Scientist: What is the target?

Colleague: A putative Fis-like DNA-binding protein from Nevskiaceae, possibly just one domain of it. The site spans several helices and adjoining loops, mixing acidic, basic and hydrophobic side chains.

Scientist: The target sequence is: MDDYFSSLNGHAPAELYEMILGQIEPPLLRATLRYCDHNQSRAAEMLGLNRATLRKKLRQHRITAKPEH

The starting antibody Fv, numbered sequentially along each chain, is: VH: QVQLVQSGGGVVQPRRSLRLSCAASGFTFSNYLMHWVRQAPGKGLEWVAVINDYGDQTYYADSVKGRFTVSRDNSKNTLYLQMNSLRAEDTSVYYCARQIVLVLGSGYSRYFLDTWGQGTLVTVSS VL: QPVLTQPPSASGSPGQRVTISCSGSSSNGGIYNFNWYQQLPGTAPKLLIYSNSKRASGVPDRFSGSKSGTSASLAISGLQSEDEAVYYCAAIDTRDQTLAVFGGGTKLTVL

Co-folded model of the target and the binder:
Amino acid sequence: MDDYFSSLNGHAPAELYEMILGQIEPPLLRATLRYCDHNQSRAAEMLGLNRATLRKKLRQHRITAKPEH
Amino acid sequence: QVQLVQSGGGVVQPRRSLRLSCAASGFTFSNYLMHWVRQAPGKGLEWVAVINDYGDQTYYADSVKGRFTVSRDNSKNTLYLQMNSLRAEDTSVYYCARQIVLVLGSGYSRYFLDTWGQGTLVTVSS
Amino acid sequence: QPVLTQPPSASGSPGQRVTISCSGSSSNGGIYNFNWYQQLPGTAPKLLIYSNSKRASGVPDRFSGSKSGTSASLAISGLQSEDEAVYYCAAIDTRDQTLAVFGGGTKLTVL
Repeated sequence: MDDYFSSLNGHAPAELYEMILGQIEPPLLRATLRYCDHNQSRAAEMLGLNRATLRKKLRQHRITAKPEH
Repeated sequence: QVQLVQSGGGVVQPRRSLRLSCAASGFTFSNYLMHWVRQAPGKGLEWVAVINDYGDQTYYADSVKGRFTVSRDNSKNTLYLQMNSLRAEDTSVYYCARQIVLVLGSGYSRYFLDTWGQGTLVTVSS
Repeated sequence: QPVLTQPPSASGSPGQRVTISCSGSSSNGGIYNFNWYQQLPGTAPKLLIYSNSKRASGVPDRFSGSKSGTSASLAISGLQSEDEAVYYCAAIDTRDQTLAVFGGGTKLTVL
């Protein structure tokens, strides 16, 4: 939260709620996937999302669903 | 104040390499996806590459795939573009830009490039 | 990749209204989210309009954007000499995993 306000370029944001969700979703999705051992069906259930919605969010934020090796 | 300050341009011969840098300040760099966009002299904007916040996913325009590598060092708040096997058609002003994501109530996200660097000229000539 | 088509030029007299079109290809079949960028001579592009119709911070309300299907329009009312620039539309169609793409740009001349 404080980091978002420090990034304001001297202008009041018009879409603060939507911008903050954009900041919060990536760490939430990543932490949930780690907890579920990268099982997307379990992660979706835990988040209260259907699996298609979770996959869309991962794509939109460009989050890797499986660990890279 | 959000800033992107670019460096690393110049004149190079074809088939040589060059690395561009884009230094970020005034925001938490590691929270944002970053883009490279180029503009050939007298031409329009051409998207080049994007890198995610962790730096573990990258995507490229077909025109640069296999030759260019985007990377970031989040500890130094710096974005990079490594350009290998340069060609005359790569001559352009290169811009870095910060992506903003809006998460809508509908579940869609919207993206735009809110802050751009000043541009760095790369000239590839024999 | 989707193609965004803009007229190469547009013109208007001071105080008039001008519109610049941006047509996306229907072959994408997707949801378009249009942004507009202004590039003044010799400068970096600047965000003008995002989310189809929302003005970026500091952009006068005489700039407005709209969307209809796969097409977008930028309108500039009360045209001023400092509006002389190149205007780019950009779109992202996340259903096809298409990344940012720019239109060819429209050079606006103030007569």

Colleague: Nothing here is measured; every structure and outcome is a computed prediction.

Scientist: Heavy-chain G107 grazes target K56 and Q60, S109 hydrogen-bonds to Q60, and F112 has no steady contact. Light-chain L99 rests against target R62. How would heavy-chain G107D, S109K and F112E with light-chain L99P change engagement?

Colleague: Predicted engagement weakens sharply, with no reliable pose. Three new charges may disrupt CDR-H3, but no substitution can be singled out.

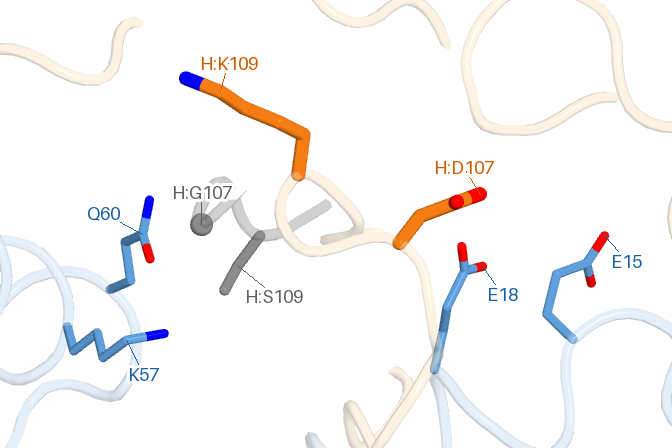
Heavy-chain G107D and S109K overlaid on the earlier pose near target K57 and Q60, with old side chains gray, new ones orange and target residues blue. In every panel, a dashed line is a polar contact in that particular model; a bond that most other predictions lack is treated as absent in the text.

Scientist: Heavy-chain Y32 hydrogen-bonds to target S7 and Q23, while V101 brushes G22 and H61. Does the binder attach better with Y32F and V101A?

Colleague: No, it is predicted to attach less well, and its placement is uncertain. Losing the hydroxyl or shrinking the valine could be responsible.

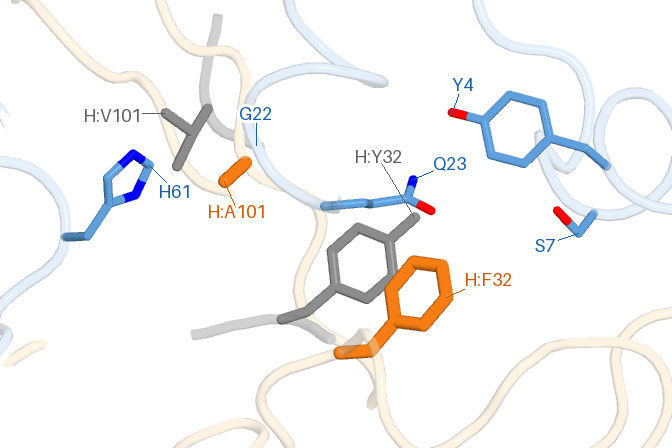
Heavy-chain Y32F and V101A near target S7, G22 and Q23.

Scientist: Heavy-chain L102 lies against target E15, E18 and M19; light-chain T94 makes no steady contact. Would L102K with T94D make the complex more or less stable?

Colleague: Much less stable in the model, with no convincing pose. Lysine may suit the glutamates yet cover the methionine poorly.

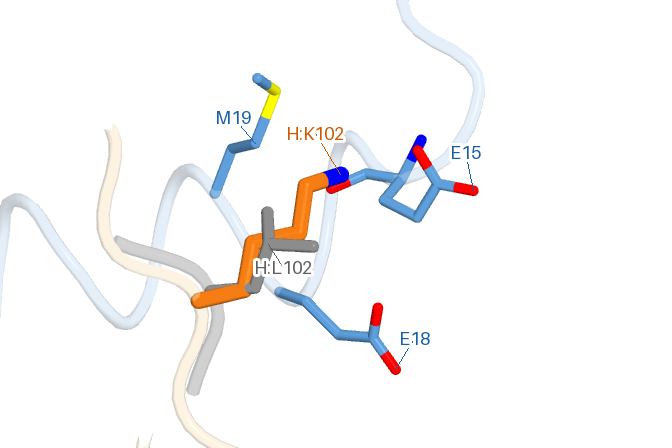
Heavy-chain L102K overlaid on the earlier pose beside target E15, E18 and M19.

Scientist: Heavy-chain L104 touches target E18, and light-chain T98 has no regular partner. After L104M and T98P, is binding more or less avid?

Colleague: More avid, by prediction, so this becomes the working design. Methionine keeps the E18 contact, while proline reaches target R62 and may stiffen CDR-L3. Either could help.

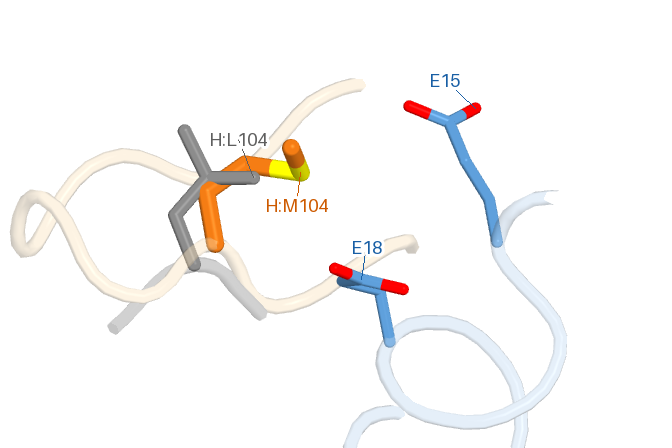
Heavy-chain L104M beside target E15 and E18.

Scientist: Heavy-chain Q57 hydrogen-bonds to target T64 and the R62 backbone; Q99 has no steady contact. Does the Q57V, Q99E variant enhance binding?

Colleague: Yes, it enhances predicted binding, and both carry forward. Valine trades hydrogen bonds for packing against target R62 and T64, and glutamate forms a salt bridge with R62. Together they plausibly satisfy both the arginine's hydrocarbon stem and its charged tip.

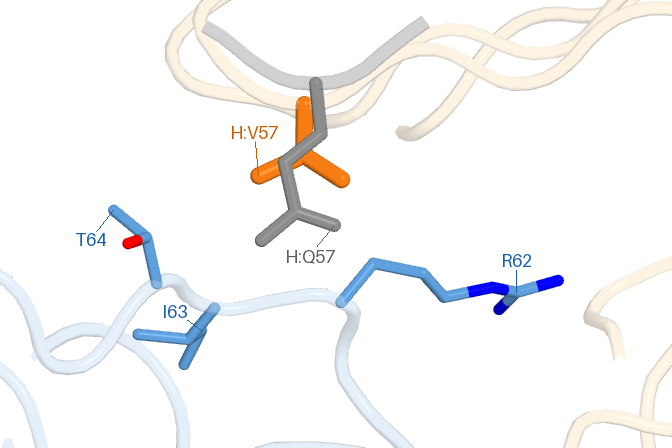
Heavy-chain Q57V beside target R62 and T64.

Scientist: Heavy-chain L102 covers target E18 and M19, and light-chain T94 now touches R62. Tell me whether L102Y with T94Q binds better or worse than the working design.

Colleague: Far worse, as modelled. Tyrosine keeps both contacts, but glutamine leaves R62 and heavy-chain M104 loses target E18. The ring may crowd its neighbors.

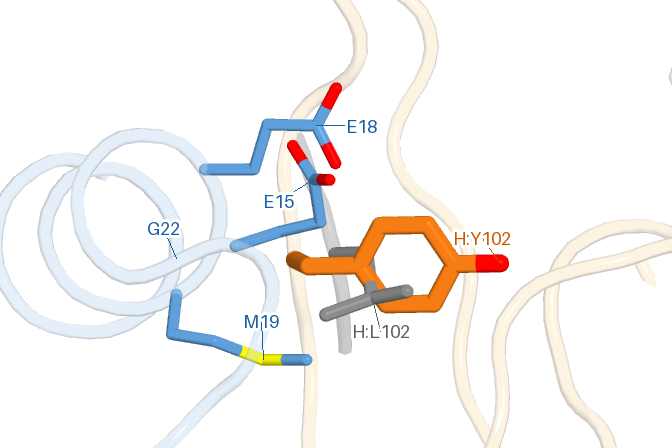
Heavy-chain L102Y near target E18 and M19.

Scientist: Heavy-chain E99 pairs with target R62, and light-chain Y50 hydrogen-bonds to the target's A14 backbone. What do E99L and Y50R do to engagement?

Colleague: They greatly weaken predicted engagement. Arginine keeps the backbone bond and adds a salt bridge to target E15, but leucine loses R62. The new charge pair apparently cannot replace the old.

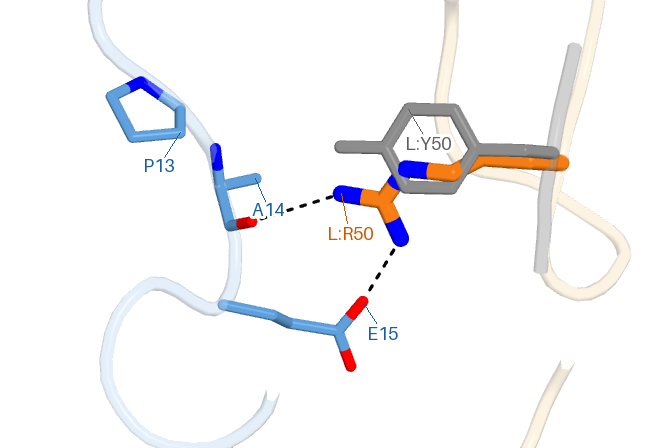
Light-chain Y50R beside target A14 and E15.

Scientist: Heavy-chain L33 sits against target R62, and light-chain R95 skims R59. Is attachment better after L33K and R95K?

Colleague: No, predicted attachment is poorer. Heavy-chain K33 contacts target H61 instead, perhaps repelled by R62.

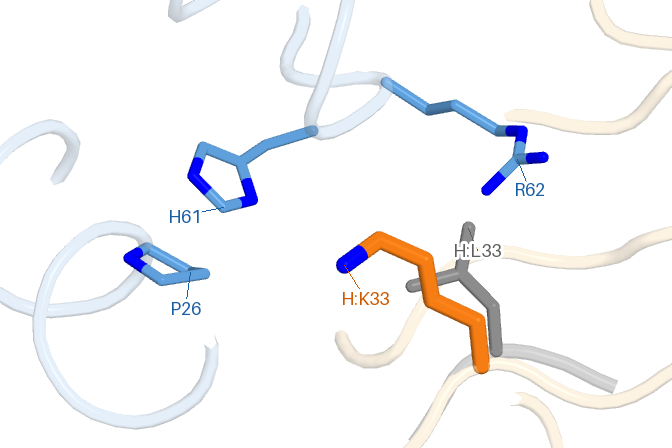
Heavy-chain L33K near target H61 and R62.

Scientist: Heavy-chain M104 contacts target E18, while Y108 grazes K56 and Q60. Is the complex more or less stable with M104Y and Y108N?

Colleague: About equally stable, computationally, so neither is kept. Tyrosine gains a hydrogen bond to target E15, and asparagine stays peripheral. Other bonds to E15 and Q60 disappear, possibly cancelling the gain.

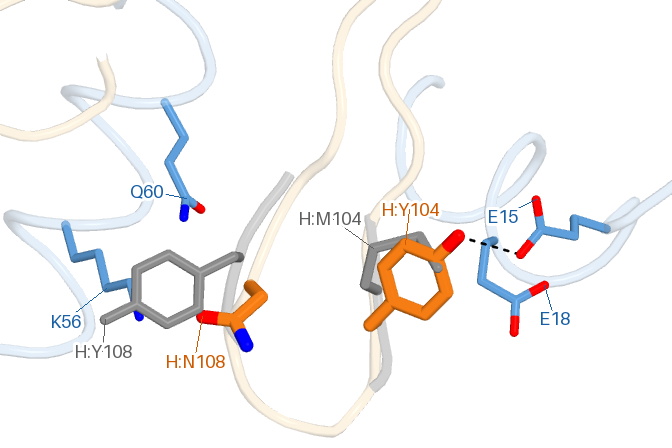
Heavy-chain M104Y and Y108N near target E15, E18, K56 and Q60.

Scientist: Heavy-chain S109 hydrogen-bonds to target Q60, and light-chain T94 touches R62. Do S109T and T94K make binding more or less avid?

Colleague: Much less avid, the model suggests. Threonine hardly reaches Q60, and lysine has no steady contact. The extra methyl may fit poorly, and the positive charge may be unwelcome near R62.

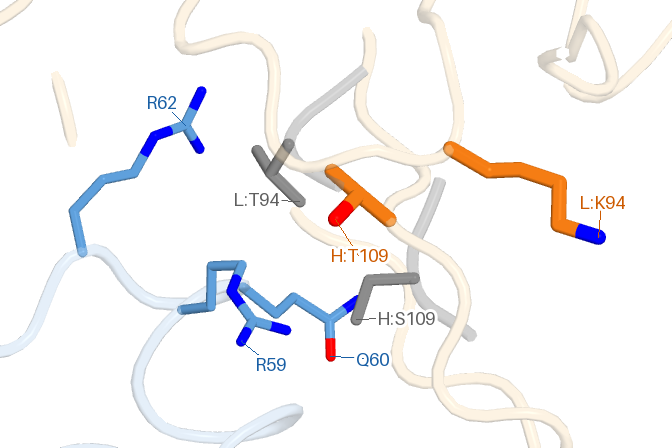
Heavy-chain S109T and light-chain T94K near target Q60 and R62.

Scientist: Heavy-chain L102 meets target E18 and M19, and S109 bonds to Q60. Does combining L102E and S109L enhance binding?

Colleague: No, predicted binding drops steeply, leaving no trustworthy pose. Glutamate would face an acidic patch, and leucine lacks serine's hydroxyl.

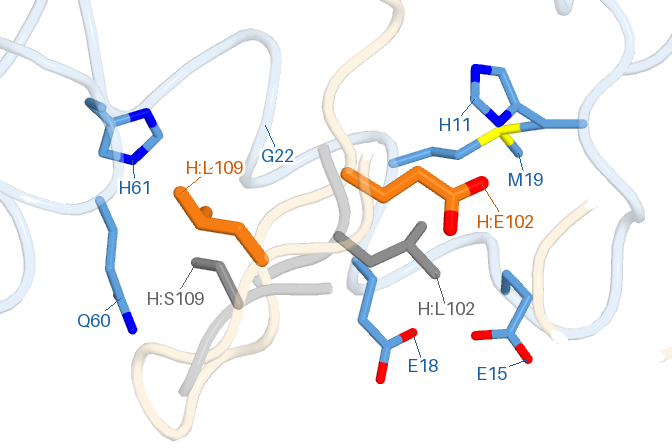
Heavy-chain L102E and S109L near target E15, E18, M19 and Q60.

Scientist: With heavy-chain L102 on target E18 and M19, and light-chain T94 on R62, is L102K plus T94L better or worse?

Colleague: Far worse in the prediction. Lysine keeps its packing and forms a salt bridge with target E15, while light-chain L94 trades R62 for a backbone bond to R59. These contacts don't explain so large a loss.

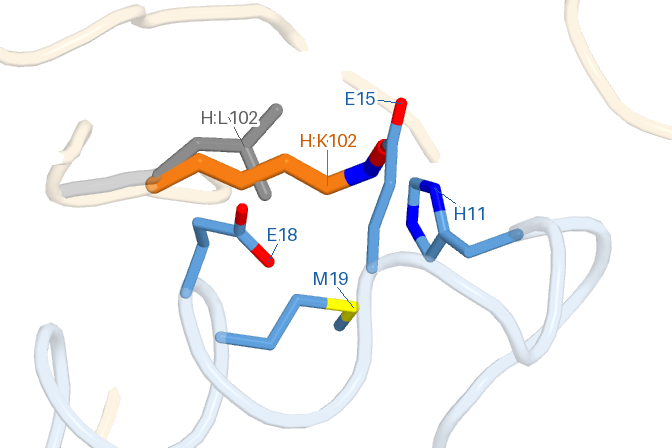
Heavy-chain L102K beside target E15, E18 and M19.

Scientist: Heavy-chain Y32 bonds to target Q23, Y54 touches R30, V101 touches G22, and S109 bonds to Q60. How would Y32R, Y54Q, V101I and S109D change engagement?

Colleague: Modelled engagement weakens. Glutamine still contacts R30, but arginine and aspartate lose the hydrogen bonds and isoleucine only grazes G22. Several small losses may add up.

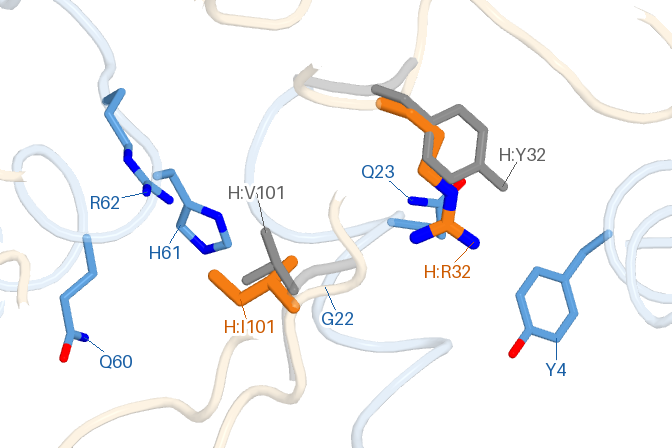
Heavy-chain Y32R and V101I near target G22 and Q23.

Scientist: Heavy-chain D53 forms a salt bridge with target R30. Heavy-chain V103 contacts target L21 and E25 and bonds to E18, backbone to backbone. Do D53Y and V103I improve attachment?

Colleague: No, predicted attachment is about as before, and the working design stands. Tyrosine settles against target P26, H61 and I63, hydrogen-bonding to H61. Isoleucine keeps valine's contacts and adds H61. This may offset the lost salt bridge.

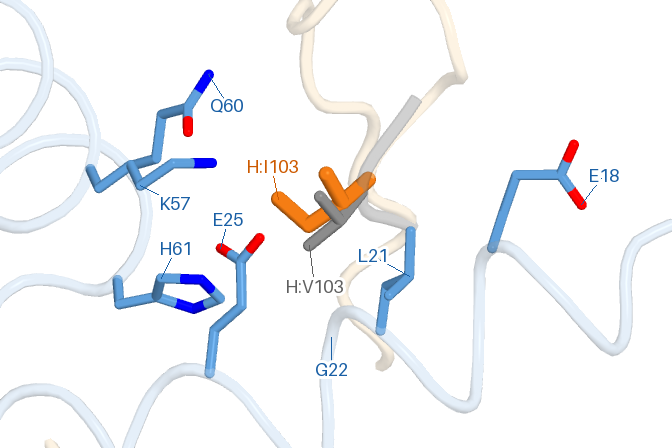
Heavy-chain V103I near target E18, L21, E25 and H61.

Scientist: Heavy-chain L33 rests on target R62; light-chain A56, D96 and L99 lack steady contacts. Would heavy-chain L33A with light-chain A56P, D96E and L99T raise or lower stability?

Colleague: The complex is predicted to be more stable, and all four join the working design. Light-chain E96 makes a backbone hydrogen bond to target R59, P56 brushes H11, and T99 stays clear. Alanine withdraws from R62, perhaps making room for heavy-chain N52, which now packs there.

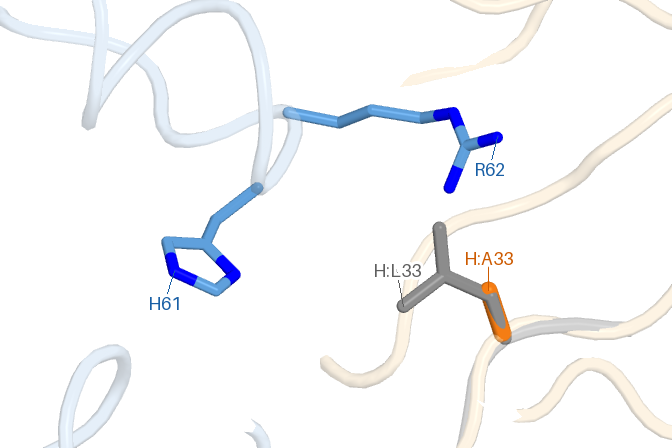
Heavy-chain L33A near target H61 and R62.

Scientist: Heavy-chain V101 lightly touches target G22 and its neighbors, and Y111 hydrogen-bonds to the Q60 backbone. Is binding more or less avid after V101A and Y111F?

Colleague: Far less avid, by prediction. Alanine remains marginal, phenylalanine cannot make that bond, and light-chain E96 loses target R59. The Q60 bond also vanished in the M104Y, Y108N variant without a net cost, so valine's bulk may matter too.

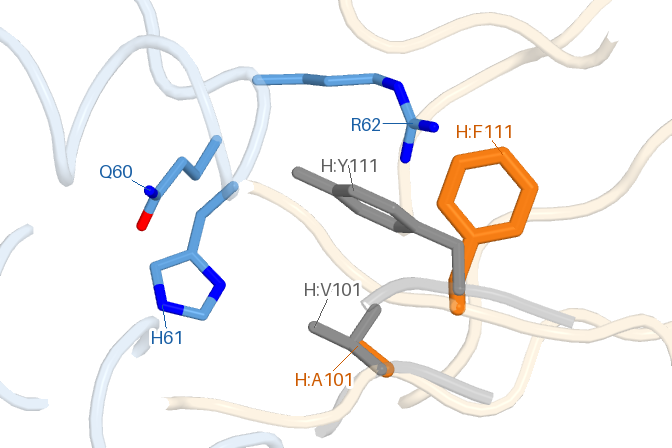
Heavy-chain V101A and Y111F near target Q60, H61 and R62.

Scientist: Heavy-chain N52 bonds to the target's R62 backbone, and D56 sits near the like-charged E68. Light-chain S57 grazes target G10 and H11, and Q97 grazes R59. Do heavy-chain N52E and D56H with light-chain S57D and Q97D enhance binding?

Colleague: No, they reduce computed binding. Histidine removes the like-charge pairing, both aspartates stay peripheral, and glutamate pairs with target R30. Its lost backbone bond may outweigh those gains.

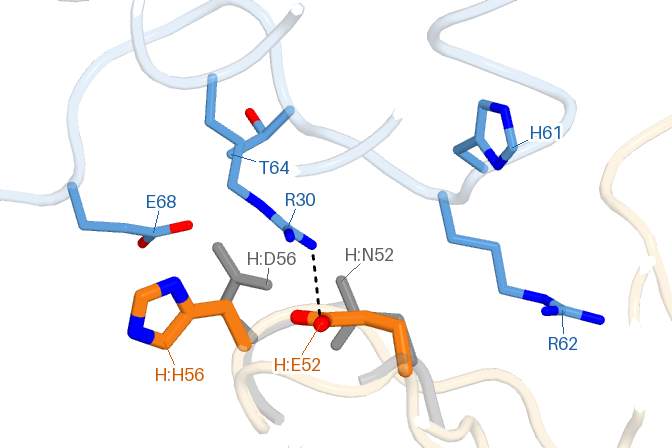
Heavy-chain N52E and D56H near target R30, R62 and E68.

Scientist: Heavy-chain E99 pairs with target R62, and light-chain S57 skims G10 and H11. Is E99K with S57Y better or worse?

Colleague: Far worse in the model, with no dependable pose. Reversing the charge probably turns attraction to R62 into repulsion.

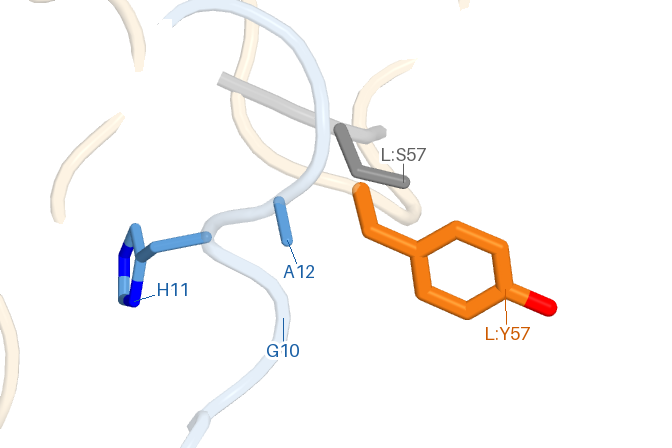
Light-chain S57Y near target G10, H11 and A12.

Scientist: Which design is best overall?

Colleague: The one carrying heavy-chain L33A, Q57V, Q99E and L104M with light-chain A56P, D96E, T98P and L99T. Its predicted binding is far better than the start's, with moderate confidence in the interface.

Its sequence is: VH: QVQLVQSGGGVVQPRRSLRLSCAASGFTFSNYAMHWVRQAPGKGLEWVAVINDYGDVTYYADSVKGRFTVSRDNSKNTLYLQMNSLRAEDTSVYYCAREIVLVMGSGYSRYFLDTWGQGTLVTVSS VL: QPVLTQPPSASGSPGQRVTISCSGSSSNGGIYNFNWYQQLPGTAPKLLIYSNSKRPSGVPDRFSGSKSGTSASLAISGLQSEDEAVYYCAAIDTREQPTAVFGGGTKLTVL

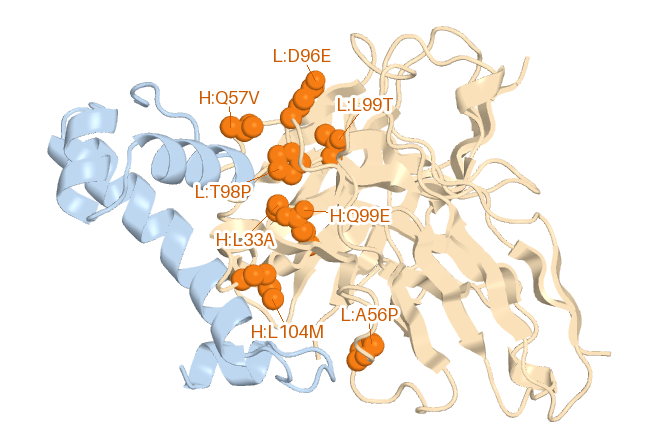
The final complex, with the target pale blue, the binder pale orange and changed side chains as orange spheres.

Scientist: What does this target want from a binder?

Colleague: Substitutions always came in groups, so individual roles are inferred. The predictions favor surrounding target R62 with an acid at heavy-chain 99, a backbone hydrogen bond from N52, and packing from heavy-chain V57 and Y59 and light-chain P98. Heavy-chain 33 can be small.

Along the target helix bearing E18, M19 and L21, they favor hydrophobic heavy-chain residues: I100, V101, L102 and a branched side chain at 103, with methionine or tyrosine at 104. Target Q60 appears to suit heavy-chain S109 and Y111, and target Q23 heavy-chain Y32.

They disfavor positive charge near target R62, charged or aromatic residues at heavy-chain 102, anything larger than serine at heavy-chain 109, and replacing light-chain T94. An extra salt bridge elsewhere is not enough to make up for disturbing these positions.